The target is a bacterial PIN domain-containing protein.

Target sequence: MKIPVIDGSNYFKGMLLLVRKDNKISEPEHVIITRIGKALGFEKGFIEDAINEIIGNKYISEEPPVFSSNELAEKFIKDGLVLASSDKQIHPHEEEWLLTVAAVNKIESSWYFNEKKSLLQMKCHTIHLDADDLDVRY

Starting minibinder: VSLRLVLFFFLNDFLNGASPEVLRELQENPDVMKQIFNLVESADDDGEISEDEIAGMSEPARRFLRELRRRAREVRDEVRRQ

This is the structural model for those sequences.
Amino acid sequence: MKIPVIDGSNYFKGMLLLVRKDNKISEPEHVIITRIGKALGFEKGFIEDAINEIIGNKYISEEPPVFSSNELAEKFIKDGLVLASSDKQIHPHEEEWLLTVAAVNKIESSWYFNEKKSLLQMKCHTIHLDADDLDVRY
Amino acid sequence: VSLRLVLFFFLNDFLNGASPEVLRELQENPDVMKQIFNLVESADDDGEISEDEIAGMSEPARRFLRELRRRAREVRDEVRRQ
């Protein structure tokens, strides 16, 4: 799926804000957000700087991302669910963030809860990330 | 604090504040979008959005890009003073 640069920027920022909600980034979260950043075309050094500096960074607005399409917003929420559930449970602040993103992108909360249910019922060894299907355009 | 990171978040917030018409025009001009992205990647320089590139754009887009360039310089200068 080809997406504009601003959507790719919003995707990565939105994931950083998600993991910031707990004031701590776990090792599983670090691995997954690094994969997302690489899939979006960000340099490894920049991704590491972003992860290390997101907590307490005063230059970051916390506005939820608005994507150019509902399909992209759904991909974001699915990857967000994978990221948030990486330590077996979805923290209430992370769920609130994802529901806020769904709302500003006009996605029904019933869709969100169905996706959450589907994810938590999976017994899969391989983590699928929808970010791997994205192709960020200049 | 990483300059690249501060500029990335500034640029993201600034672009998201663009009117739909301006944002659409920017996305239809890949050379301009590349210059905007170069504001983040420039380690040693102020990075610039060329007046030649923006001369053919609508007046709202030109105003937006000149303000972006001005604000990016201010952000860069503020970070360098730290």

All structures here are computed rather than measured, and every verdict on binding is a prediction drawn from a modeled interface.

## Trial 1

D13N/N16H/F37K scores far below the starting design. In the starting binder, D13 forms a salt bridge with target K13 and a hydrogen bond to S61, N16 hydrogen-bonds to target N10, and F37 rests on target V5. The variant has no reliable modeled pose. Removing the acid and putting a charge beside a valine could both hurt, but their effects cannot be separated.

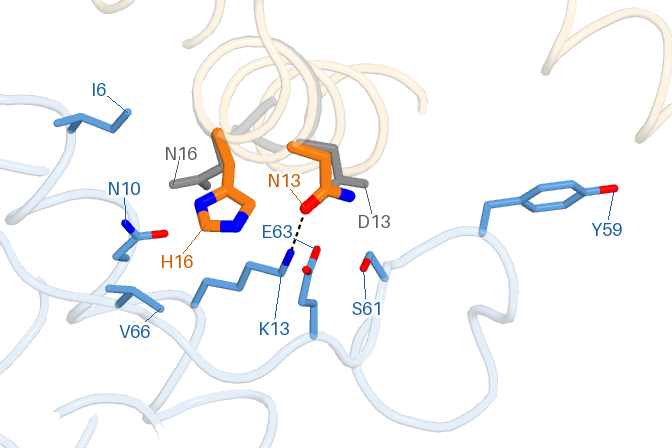
D13N and N16H near target N10, K13 and S61, with old side chains gray, new ones orange and target residues blue. Dashes in these pictures mark polar contacts in a single prediction; the description keeps to bonds found in a majority of the models.

## Trial 2

L5F/F8W/F9L is predicted to strengthen binding and becomes the current lead. All three sit in the binder's first helix. F5 keeps target A50 and E53, trading F46 for L16. W8 retains the site formed by target S9, F12, F42 and F46, adding contact with K13 and a hydrogen bond to S9. The smaller L9 leaves target K13 and L16 to lie against Y59 and I60. The three may simply share the hydrophobic surface better.

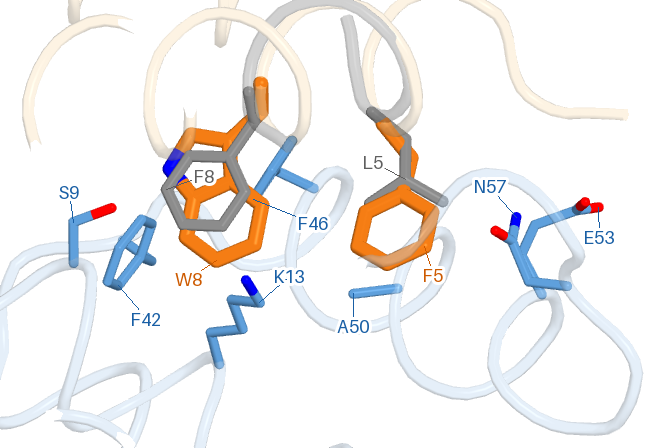
F8W and L5F among target S9, F42, F46, A50 and E53.

## Trial 3

L9F/N16I has a strongly negative predicted effect. The restored F9 touches target K13, L17, I54 and I60 but gives up Y59. Binder I16 cannot make asparagine's hydrogen bond to target N10 and also loses I6. Either that loss or crowding among F5, W8 and F9 could be responsible.

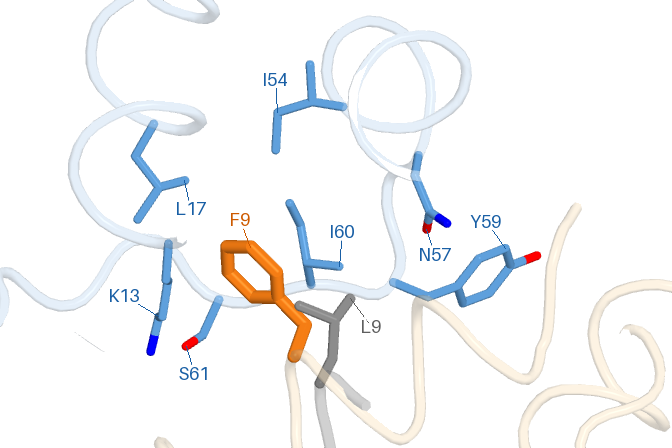
L9F beside target K13, L17, I54, Y59 and I60.

## Trial 4

N12Y/E41L scores far below the current lead. Binder Y12 lies against target S9, N10 and K13 and still hydrogen-bonds to N10, but the bond to S9 goes, as do those from binder W8 and N16. In the third helix, L41 keeps only target F46, losing F42 and E43. A bulky ring may disturb the polar network around position 12.

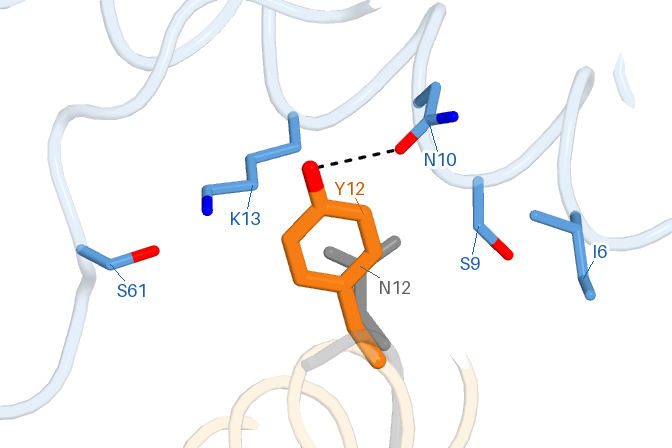
N12Y next to target S9, N10 and K13.

## Trial 5

V6M/E41S is predicted to weaken binding. Binder M6 touches target Y59 just as valine does. Binder E41 lies against target F42, E43 and F46 and hydrogen-bonds to the E43 backbone, whereas the short serine makes no lasting contact. Relieving the repulsion between the two glutamates apparently does not compensate for the pair's costs.

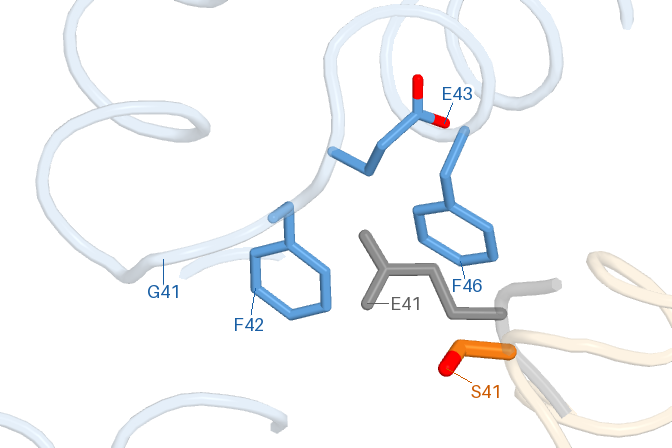
E41S opposite target F42, E43 and F46.

## Trial 6

V1Y/R4L/V6W scores below the current lead. Binder Y1 finds no stable partner, and W6 reaches only target Y59, as valine does. L4 keeps target F46 but loses arginine's salt bridges with E43 and D49 and its hydrogen bond to the G45 backbone. Losing a positive charge at this acidic patch is the likeliest cost.

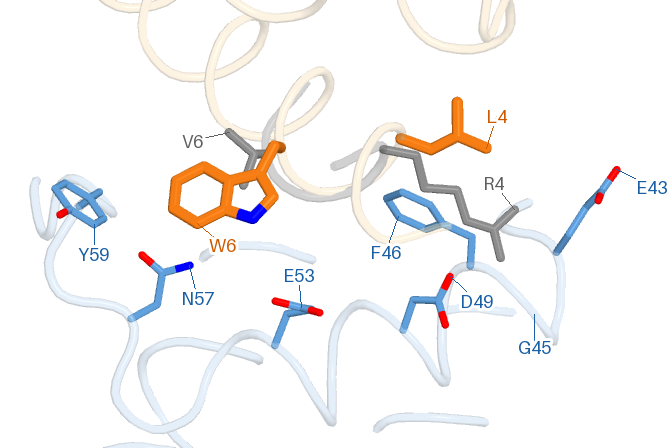
R4L and V6W with target E43, F46, D49 and Y59.

## Trial 7

The predicted effect of N16Y/K34E is negative. Binder Y16 only grazes target N10 and V66, giving up the hydrogen bond to N10 and the contact with I6. In the third helix, E34 loses lysine's contact with target Y138. Tyrosine may be too large to place its polar group where asparagine does.

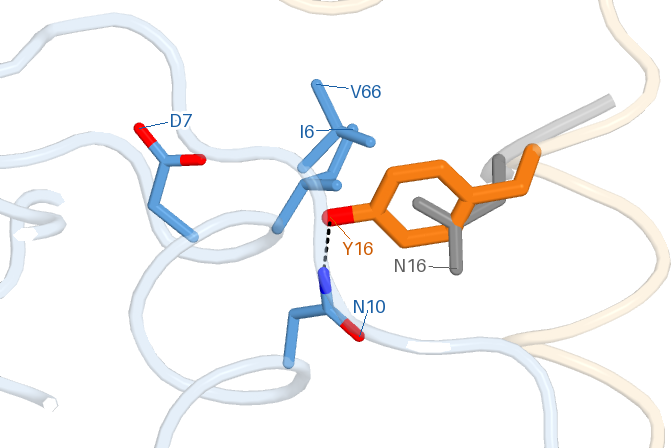
N16Y near target I6, N10 and V66.

## Trial 8

F5M/E41Q is predicted to be tolerated, scoring level with the current lead, and is not kept. Binder M5 holds target A50 but loses L16 and E53, while Q41 merely brushes target E43. Removing the like-charge pairing may offset the lost packing, as may the new contact between binder W8 and target L16.

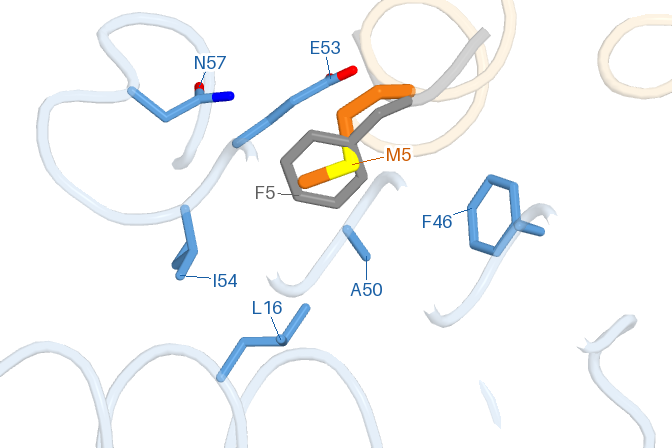
F5M among target L16, F46, A50 and E53.

## Trial 9

V1Q/K34R scores above the current lead and replaces it. At the binder's N-terminus, valine scarcely reaches target E53, whereas the longer, polar glutamine hydrogen-bonds to N57 and lies against Y59. Binder R34 keeps lysine's contact with target Y138. The new contacts point toward Q1, although neither substitution is tested alone.

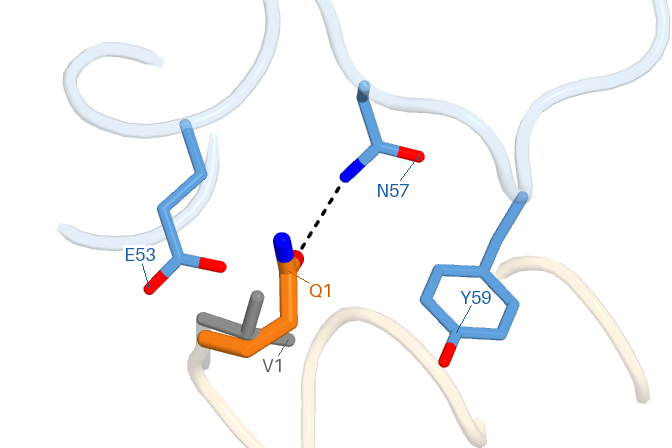
V1Q beside target E53, N57 and Y59.

## Trial 10

F5E/D13F/Q82L is predicted to be severely damaging, and the model cannot place the variant with confidence. Binder F5 normally sits among target L16, F46, A50 and E53, a poor setting for an acid. The other substitutions remove the groups that bond binder D13 to target K13 and S61, and binder Q82 to target Y59.

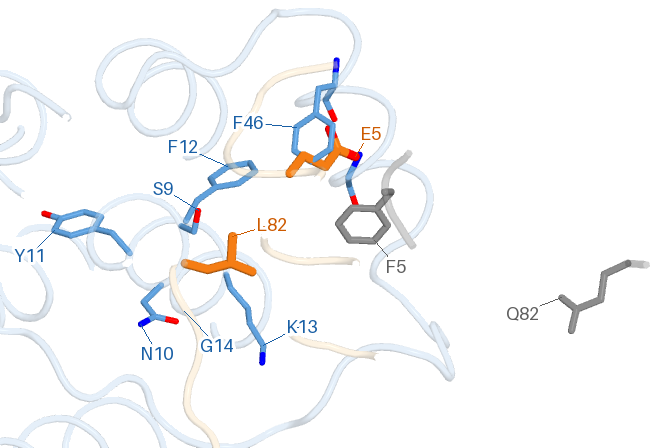
F5E and Q82L, with the variant laid onto the earlier design's pose and target residues including F12, K13, F46 and A50.

## Trial 11

Q1L/L15K/R34E scores far below the current lead, with no dependable pose. Leucine cannot make binder Q1's hydrogen bond to target N57. Binder L15, which covers target I6, becomes charged, and the residue facing target Y138 reverses its charge. Any of these could contribute.

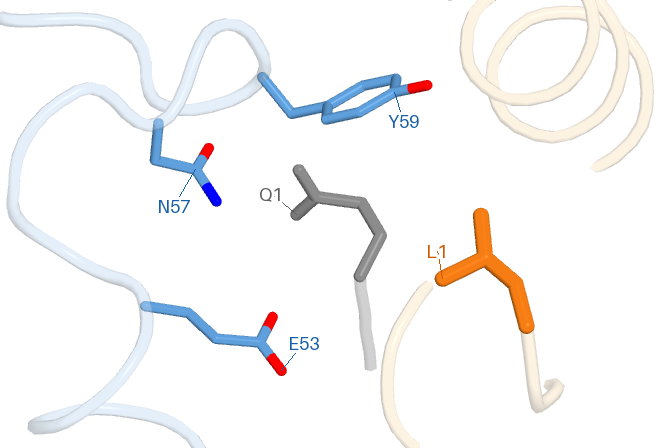
Q1L near target E53, N57 and Y59, with the variant laid onto the earlier design's pose.

## Trial 12

V6L/L15N/P30K is predicted to weaken binding greatly. The partners hardly change: binder L6 touches target Y59, N15 touches I6, and K30 skims Y138. Elsewhere, binder D13 loses target S61 and binder F37 loses Y138. The contacts do not explain so large a drop, though a polar amide is plausibly poor cover for isoleucine.

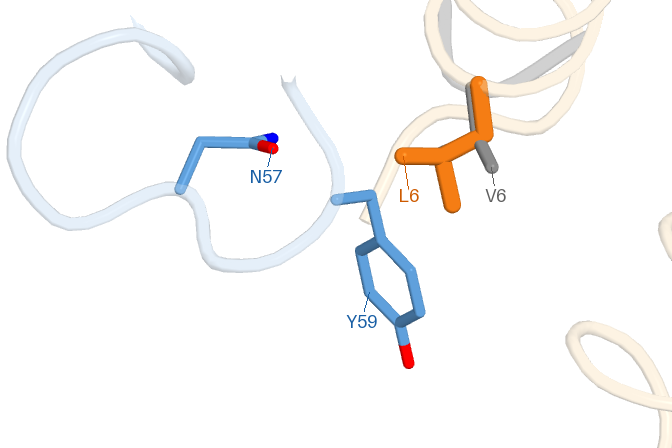
V6L alongside target N57 and Y59.

## Trial 13

R4F/N12F has a strongly negative predicted effect and yields no trustworthy pose. Phenylalanine can replace neither binder R4's bonds to target D49 and the G45 backbone nor binder N12's hydrogen bond to target N10. Both positions seem to need their polar groups, though this pair cannot show which matters more.

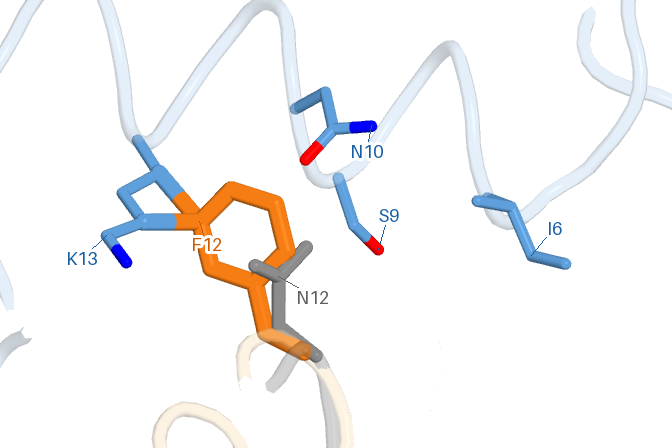
N12F facing target I6, S9, N10 and K13.

## Trial 14

Q1L/W8N falls far below the current lead in score, and its placement is uncertain. Binder W8 fills the site made by target S9, F12, K13, L16, F42 and F46. A small, polar asparagine would probably leave much of that surface uncovered, while L1 forfeits the hydrogen bond to target N57.

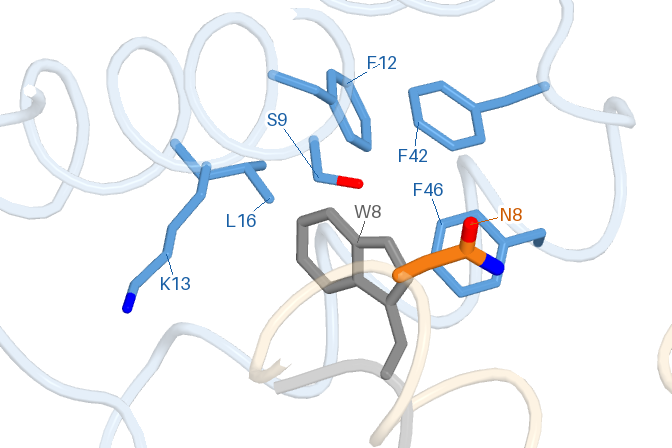
W8N at the site formed by target F12, L16, F42 and F46.

## Trial 15

R4A/N16L is predicted to be very damaging. Binder A4 only skims target F46, without arginine's bonds to D49 and G45. Binder L16 brushes target N10, K13 and E63 but cannot hydrogen-bond to N10. Binder S2 and D13 also lose hydrogen bonds, suggesting that polar anchoring suffers along the whole first helix.

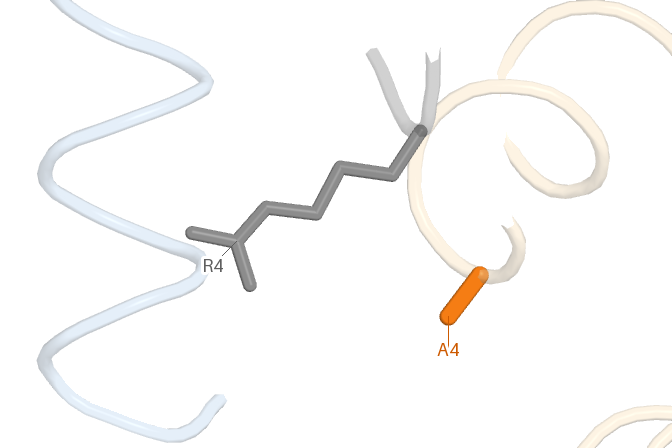
R4A, with the old binder laid onto the new pose and no target residue close enough to draw.

## Trial 16

S2T/R34G scores about the same as the current lead, which stays. Binder T2 keeps its backbone hydrogen bond to target E53 and shifts its side-chain contacts from D49 to E53, so the hydroxyl still has an acidic partner. Binder G34 and F37 both lose target Y138, suggesting that this contact is dispensable or that threonine compensates.

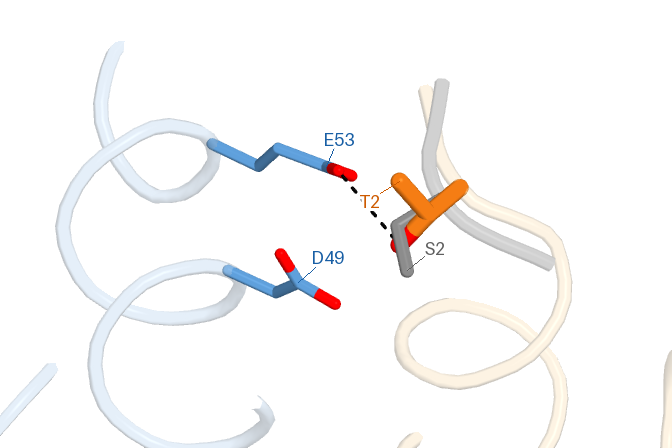
S2T by target D49 and E53.

## Trial 17

L15M/F37Y scores far below the current lead despite its conservative chemistry. Binder M15 still touches target I6, and Y37 keeps V5 but loses Y138. Farther away, binder F5 loses target F46, W8 loses L16, and N12 loses its hydrogen bond to N10, while binder D45 approaches the like-charged target D49. The substitutions may shift how the whole binder sits.

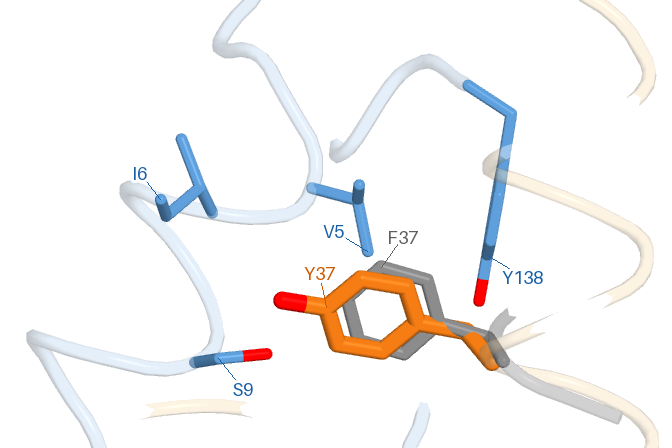
F37Y near target V5, I6, S9 and Y138.

## Trial 18

N12H/L15R is predicted to weaken binding sharply, leaving no credible pose. Histidine may not reproduce the geometry of binder N12's hydrogen bond to target N10, and arginine puts a charge where binder L15 covers target I6.

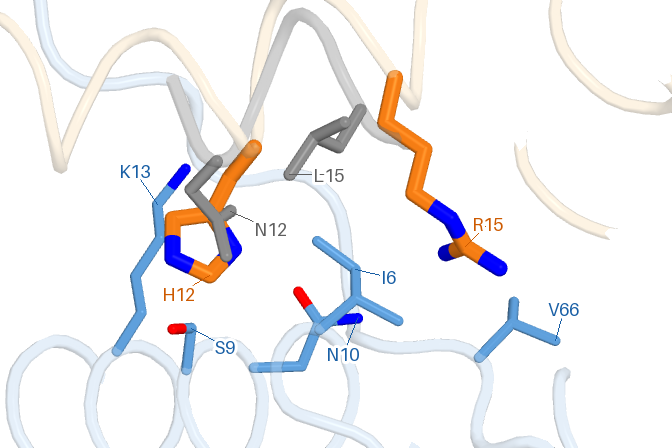
N12H and L15R opposite target I6, S9, N10 and K13.

## Trial 19

W8F/F14K is predicted to be advantageous and becomes the current lead. Binder F8 keeps target S9, F12, F42 and F46 while releasing K13 and L16. Binder N12 now hydrogen-bonds to target K13, perhaps because the smaller ring leaves room. Binder P30 gains target Y138 and F37 gains S9, though D13 loses S61. Position 14 makes no lasting target contact with either side chain, so any benefit from lysine is probably indirect.

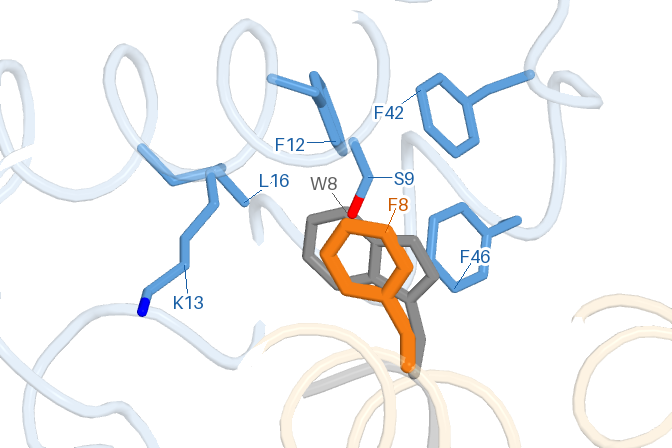
W8F among target S9, F12, K13, F42 and F46.

## The final design

The best design overall comes from trial 19. It carries V1Q/L5F/F9L/F14K/K34R, with position 8 back at phenylalanine, and scores far above the start with a confidently modeled interface.

Final sequence: QSLRFVLFLFLNDKLNGASPEVLRELQENPDVMRQIFNLVESADDDGEISEDEIAGMSEPARRFLRELRRRAREVRDEVRRQ

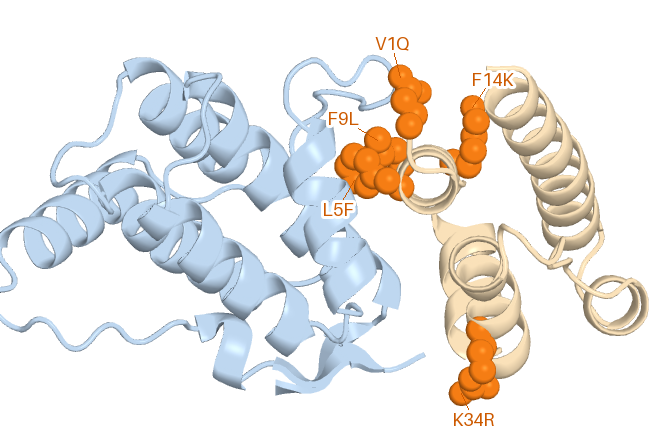
The final complex, with the target pale blue, the binder pale orange and side chains that differ from the start as orange spheres.

## What this target wants

The predictions favor a first helix with a hydrophobic center and polar anchors on either side. Because the substitutions come in groups, preferences at single positions are inferences.

In the center, binder position 8 favors an aromatic ring against target F12, F42 and F46, and phenylalanine is enough. Position 5 suits phenylalanine, or possibly methionine, near target A50. The best designs have leucine at 9 against target Y59 and I60, and valine at 6, where larger side chains find no new partner.

Toward the N-terminus, the models favor glutamine at binder position 1 near target N57 and Y59, serine or threonine at 2 beside E53, and arginine at 4 for E43 and D49. At the other end, they favor asparagines at 12 and 16 for the polar patch around target N10, and leucine at 15 over I6. Binder D13 is worth keeping cautiously: both variants replacing it score poorly, yet it is not among the final design's contacts. In the third helix, F37 covers target V5, while position 34 looks more forgiving.

The predictions argue against swapping the anchors at binder positions 4, 12 and 16 for hydrophobic or aromatic residues, and against polar or charged side chains at 5, 8 and 15. Even conservative changes at 15 and 37 are predicted to be costly when made together.